The target is a SpoVG family protein from Ezakiella.

Target sequence: MEITSVNVRLMENTGKLKAVCKVVMDDELAIHELKIIEGIHGLFIAMPSRQVKDEYFDIVHPVTNTMRKKMEEAIFKAYEAELARVD

Starting binder sequence: GAALVLRFYSMMDGLARPLLDKYYDDPELSRPVRNFVNFYPNDVLLVSDEEVARRLSGGNRDALFAKIASLFGDQKVLLAEFTREKNAFLAQ

Predicted complex (target, then binder):
């Protein structure tokens, strides 16, 4: 499964939420609402989630660590490109 | 205050990243690990530093750590890793 597109929308504020992303897989499946969040040891990607009572559950997620890392690499690359584009 | 919150973020990040690397492919541990990594961004990183400080203060801290422990269910491997990091945090 290949990531064929990543669209990054940079947040305008100085908060920890840095961007919201859309990812397209194999030109066939779009996943919305991935978030790029600044953690203390670097950026962290949060999967789309739904809040049920006091808990958050991912509604879309990679099933293997290989796919998780592949998504992370593609999203971070697109994030850096978007930062460079608007600079 | 602010130093305590930064130490807590460091503990949470230092737990989240290795747990993902070690257990994401594990058929029984993957779900509790994902519960934790959904909690961390949504309930810690995206909440104000002031609110995190409040949760770490006084009588609130036990509830916070109990909530975090609950995300791992009864998975003893994950609870042991969390307890080790929690004890290191509290010892400082």
């Amino acid at each position: 499964m290949e990531i064929t597109s990543v669209n990054v929308r940079l947040m305008e504020n100085t908060g920890k939420l840095k961007a919201v992303c859309k990812v397209v897989m194999d030109d066939e499946l779009a996943i919305h609402e991935l978030k790029i969040i600044e953690g203390i040891h670097g950026l962290f990607i949060a999967m789309p989630s739904r809040q049920v009572k006091d808990e958050y559950f991912d509604i879309v997620h990679p099933v293997t660590n290989t796919m998780r890392k592949k998504m992370e690499e593609a999203i971070f690359k697109a994030y850096e490109a978007e930062l460079a584009r608007v600079d | 205050g602010a130093a305590l919150v930064l130490r807590f973020y460091s503990m949470m990040d230092g737990l989240a990243r290795p747990l993902l690397d070690k257990y994401y492919d594990d058929p029984e541990l993957s779900r509790p690990v994902r519960n934790f990594v959904n909690f961390y961004p949504n309930d810690v990183l995206l909440v104000s530093d002031e609110e995190v400080a409040r949760r770490l203060s006084g009588g609130n801290r036990d509830a916070l750590f109990a909530k975090i422990a609950s995300l791992f269910g009864d998975q003893k491997v994950l609870l042991a890793e969390f307890t080790r990091e929690k004890n290191a945090f509290l010892a400082q």

All structures, and all verdicts on whether a mutation strengthens, weakens or preserves binding, are computed rather than measured.

The first candidate changes the binder's S to D at position 10 and N to H at position 42, and is predicted to be harmful. D10, in helix 1, gains a hydrogen bond to target H41, while H42, in helix 2, rests against target Y56 as the asparagine did. The cost may lie elsewhere, since binder N38 and Y40 lose their packing with target D58 and F44. The starting design remains the incumbent, the best so far.

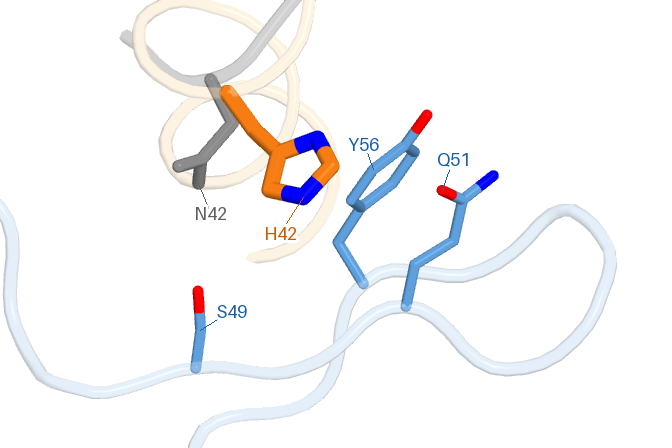
N to H at position 42 near target S49, Q51 and Y56, with the old side chain gray, the new one orange and target residues blue. Here and below, any dashes link polar atoms that lie close in one sampled model; the text follows the consensus of the predictions, so the two can differ.

With Y to W at position 24 and D to W at position 49, the modelled interface deteriorates. In the binder's loop, W24 keeps tyrosine's hydrogen bond to the target P62 backbone and much the same packing. In helix 3, W49 gives up a salt bridge and only grazes target K16. The added bulk apparently buys little.

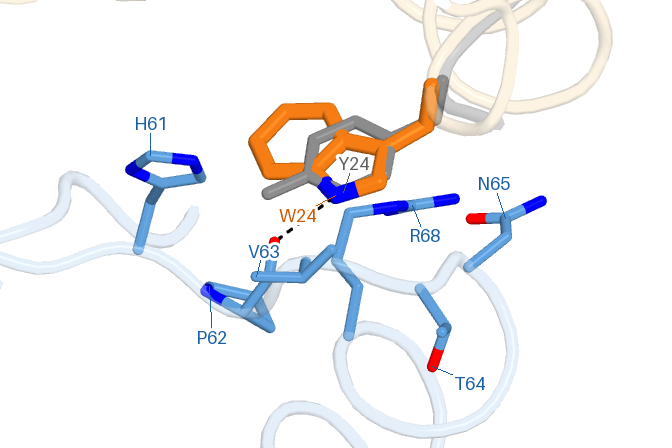
Y to W at position 24, beside target H61 to N65 and R68.

Combining R to F at position 31 with D to K at position 49 is predicted to be very damaging. F31, in helix 2, reaches target E55 and F57, where arginine had no stable contact. However, K49 replaces the salt bridge to target K16 with a like charge, a possible source of repulsion, and binder R34 and N38 stop packing against target D58.

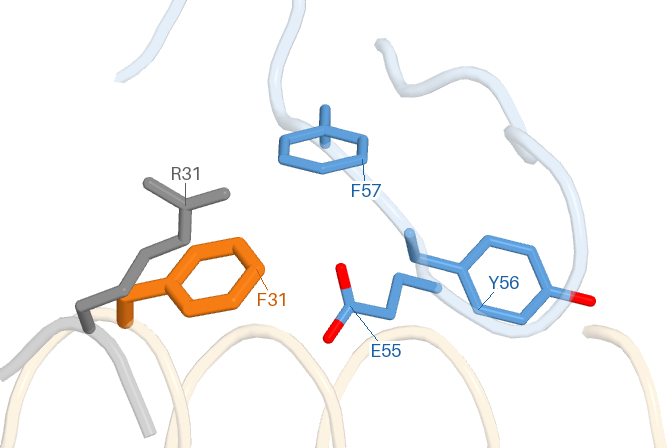
R to F at position 31, beside target E55, Y56 and F57.

Next come S to G at position 10 and D to P at position 43, which are expected to hurt badly. G10, like serine, only skims target I40 and H41, while P43 loses aspartate's contact with target Y56. Glycine and proline both tend to weaken helices, so the binder's fold may suffer too.

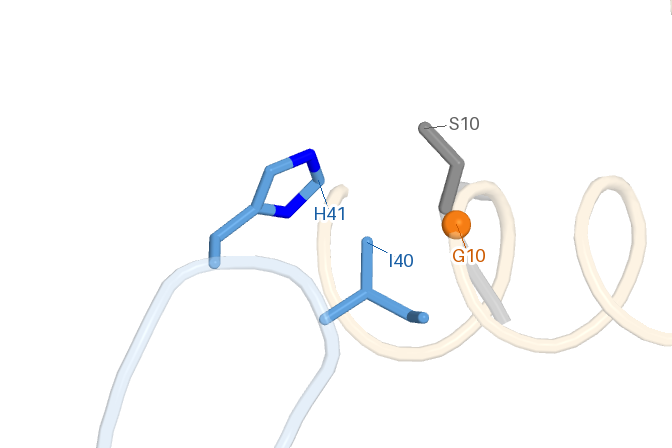
S to G at position 10, near target I40 and H41.

Mutating D to S at position 21 and Y to A at position 24 is predicted to destabilize the complex greatly. S21 bonds to target N65 through its backbone but forfeits the salt bridges to target R68 and K69. A24 loses tyrosine's broad packing and its hydrogen bond to target P62. Short side chains seem unable to hold this patch.

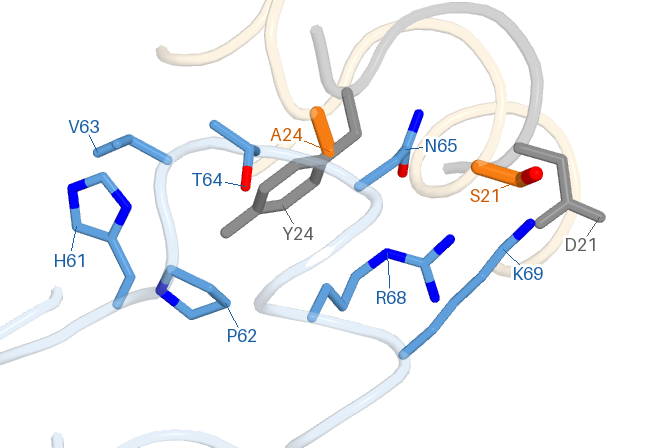
Y to A at position 24 and D to S at position 21, with target P62, N65, R68 and K69.

A candidate with D to S at position 13 and N to E at position 42 is predicted to be very harmful. S13 hydrogen-bonds to target H41 but lets go of target I40. E42 leaves target Y56 for a salt bridge with target K35. New polar contacts apparently do not repay the lost packing.

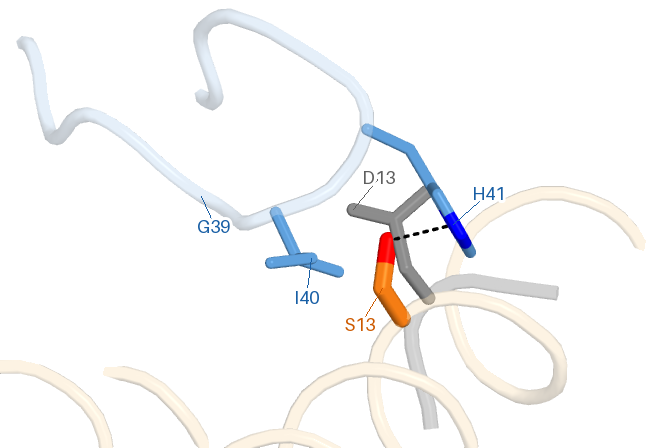
D to S at position 13, near target G39, I40 and H41.

Together, D to H at position 13, A to Y at position 16 and N to M at position 42 are predicted to be tolerated, with little net change. H13 and Y16 settle against target F44, Y16 hydrogen-bonds to target R68, and M42 touches target A46 as well as Y56. Meanwhile, binder R17 loses its bonds to the backbone of target G42 and L43, and binder D21 its salt bridge to target R68. Gains and losses seem to cancel, and the incumbent stays.

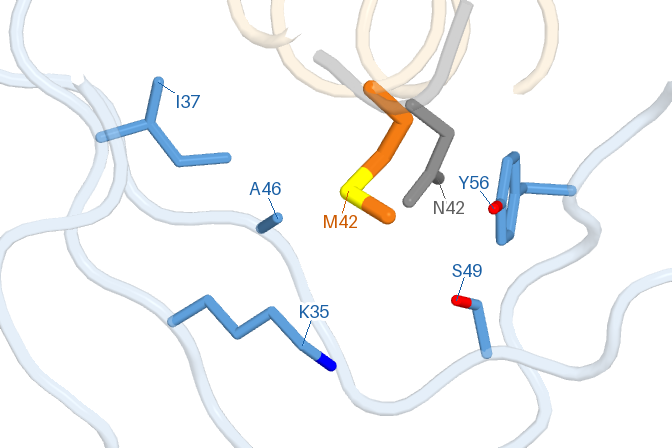
N to M at position 42, among target K35, I37, A46, S49 and Y56.

For L to N at position 20, R to G at position 34 and L to K at position 45, the modelled interface deteriorates sharply. The binder cannot be placed reliably, so only the old contacts offer clues. L20 lay against target F44 and R68, R34 paired with target D58, and L45 covered target I37 and G39. Polar replacements for the leucines plausibly suit these largely nonpolar surfaces poorly.

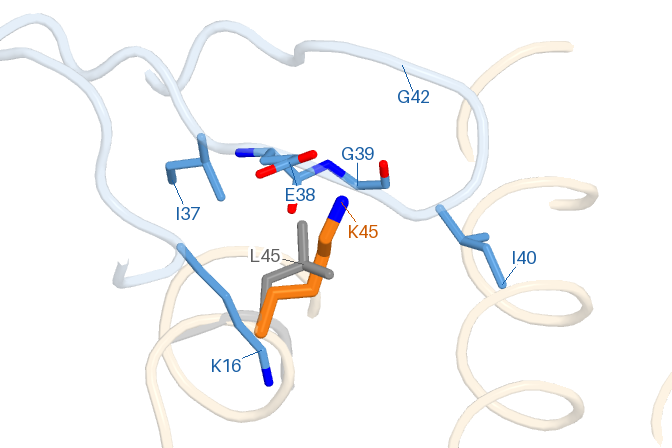
L to K at position 45, with target K16, I37 and G39.

Changing Y to N at position 24, N to Y at position 42 and D to Y at position 49 is expected to hurt severely. Again, no trustworthy arrangement of the complex emerges. Asparagine is probably too small to cover the target surface around P62 as Y24 did, though the blame cannot be assigned to one mutation.

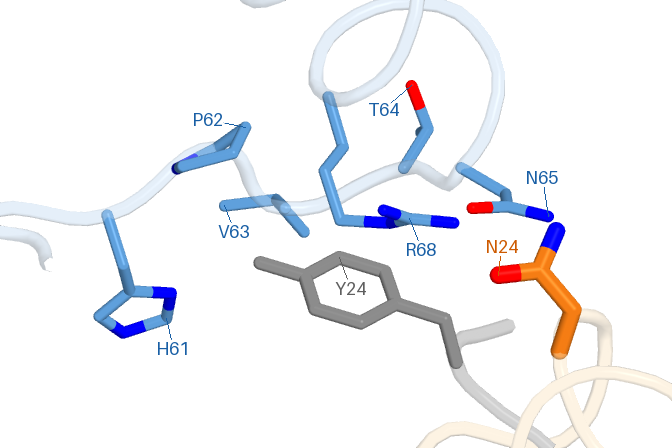
Y to N at position 24, laid onto the earlier design's pose beside target H61 to N65 and R68.

The next candidate carries L to F at position 6, A to S at position 16 and P to N at position 41, and is predicted to be helpful. F6 and S16 turn glancing contacts into packing against target I40 and F44, respectively. N41 touches target I37, whereas proline met target F44 and A46, and binder D13 gains hydrogen bonds to the backbone of target I40 and H41. A closer fit of helix 1 and the removal of a proline from helix 2 may both contribute. This becomes the incumbent.

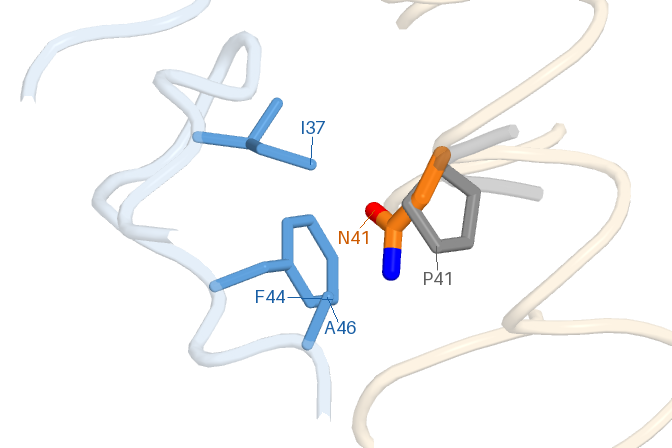
P to N at position 41, near target I37, F44 and A46.

On this background, Y to V at position 9, N to I at position 41 and L to Q at position 45 are predicted to be damaging. V9 exchanges a hydrogen bond to target K16 for contact with target I40, and I41 shifts from target I37 to F44 and A46. Q45 keeps target I37 but loses leucine's contacts with K16, G39 and F44. That shrunken nonpolar footprint is a plausible cause.

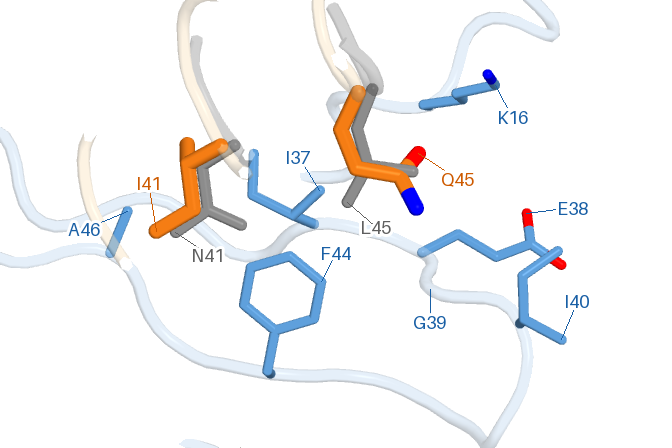
L to Q at position 45 and N to I at position 41, with target K16, I37, G39, F44 and A46.

R to Y at position 17, Y to G at position 24 and N to H at position 38 are predicted to destabilize the complex strongly. Y17 bonds to the target backbone at I45 instead of G42 and L43. H38 keeps the bond to target D58 and adds packing with target M47 and S49. G24, however, surrenders nearly all of tyrosine's contacts, which probably outweighs any gain.

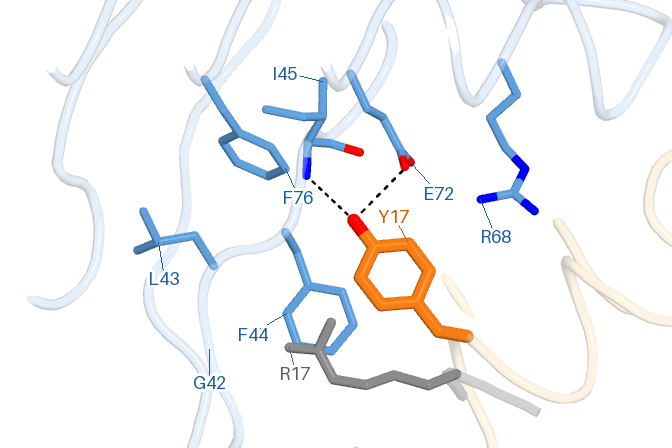
R to Y at position 17, near target G42, L43, F44 and I45.

With N to F at position 41 and D to S at position 49, the modelled interface improves. F41 spans target I37, F44 and A46, where asparagine reached only I37, and an aromatic ring suits such a hydrophobic patch. S49 loses the salt bridge to target K16, which suggests that this pairing is dispensable. Both mutations pass into the new incumbent.

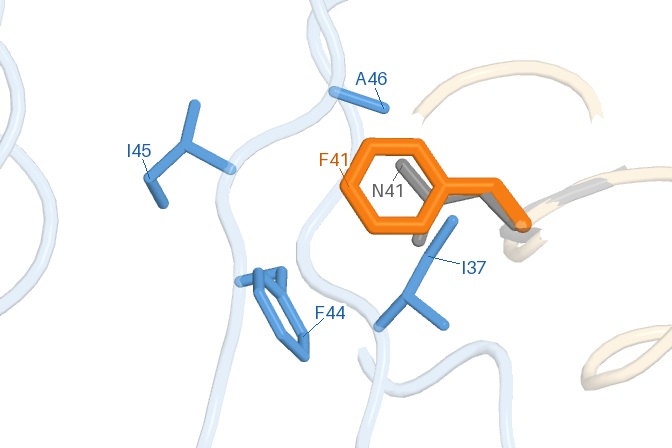
N to F at position 41, beside target I37, F44, I45 and A46.

Introducing D to E at position 21, F to V at position 41 and N to D at position 42 is predicted to be very harmful. E21 preserves the salt bridges to target R68 and K69. The smaller V41 no longer reaches target F44, and D42 all but leaves target Y56. Thinner packing on these aromatic residues is the likeliest explanation.

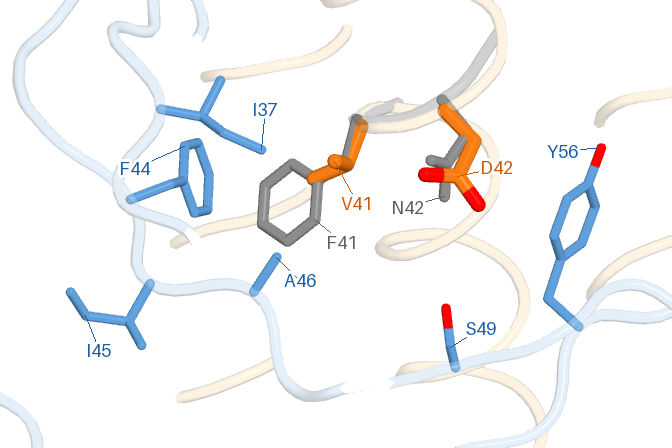
F to V at position 41 and N to D at position 42, with target I37, F44, A46 and Y56.

The pair Y to K at position 9 and S to D at position 49 is predicted to be advantageous. K9 stays against target I40 but drops tyrosine's hydrogen bond to target K16, and D49, like serine, makes no lasting contact. These local contacts do not explain the gain. It may arise farther away, where binder R31 engages target E55 and the backbone of target Y56. This candidate takes over as the incumbent.

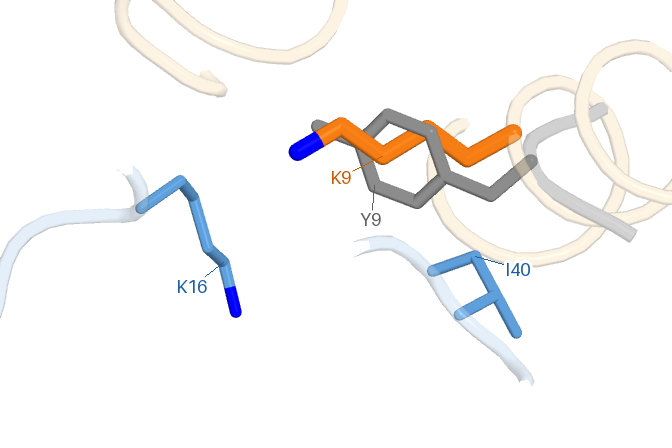
Y to K at position 9, near target K16 and I40.

Substituting R to K at position 31 and Y to R at position 40 is expected to hurt greatly. K31 still touches target F57 but loses arginine's salt bridge to target E55 and its backbone bond to target Y56, so positive charge alone seems insufficient. R40 remains against target F44, though a charged group may be a poorer partner for that ring than tyrosine.

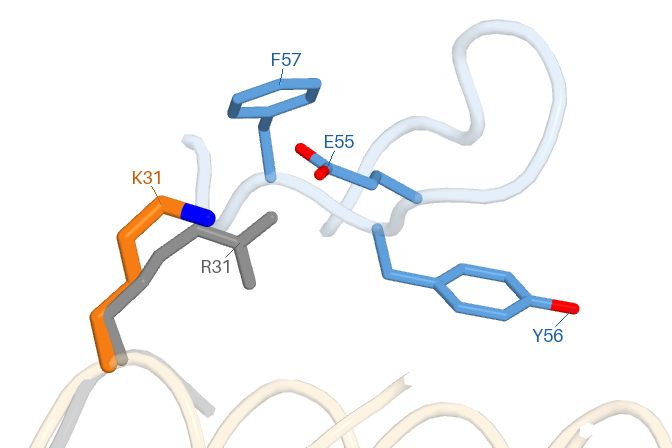
R to K at position 31, beside target E55, Y56 and F57.

After D to Y at position 25 and R to L at position 34, the modelled interface deteriorates markedly. Y25 extends from target T64 to V63, N65 and R68, but neighbouring binder Y24 loses its hydrogen bond to target P62. L34 touches target D58 yet cannot form arginine's salt bridge. The extra packing apparently fails to replace these polar links.

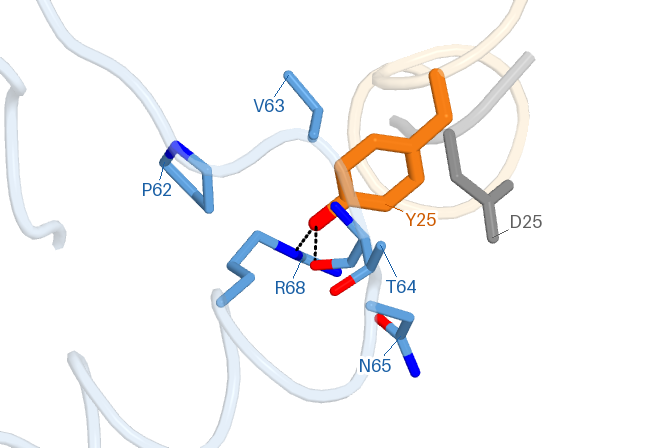
D to Y at position 25, beside target P62 to N65 and R68.

The best design overall carries L to F at position 6, Y to K at position 9, A to S at position 16 and P to F at position 41, with position 49 back at its original D. It is predicted to bind far better than the starting design, and its interface is modelled with confidence.

Final binder sequence: GAALVFRFKSMMDGLSRPLLDKYYDDPELSRPVRNFVNFYFNDVLLVSDEEVARRLSGGNRDALFAKIASLFGDQKVLLAEFTREKNAFLAQ

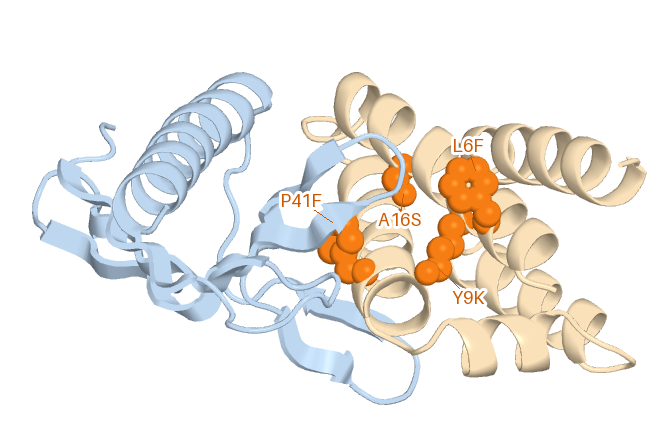
The whole final complex, with the target pale blue, the binder pale orange and side chains that differ from the start as orange spheres.

Because every candidate combines mutations, preferences at single positions are inferences. The predictions favor hydrophobic cover for the target's strands: an aromatic ring at binder position 41 over target I37, F44 and A46, supported by binder L20, Y40 and L45. Nearby, they favor binder F6 and K9 against target I40, and a neutral residue at position 42 that stays against target Y56.

Around this core, the predictions favor keeping the binder's polar anchors: R17 on the backbone of target G42 and L43, an acid at position 21 facing target R68 and K69, Y24 on target P62, and arginines at positions 31 and 34 facing target E55 and D58. They disfavor candidates that shrink binder Y24 or F41, make L20 or L45 polar, place an acid at position 42, or introduce glycine or proline into the binding helices.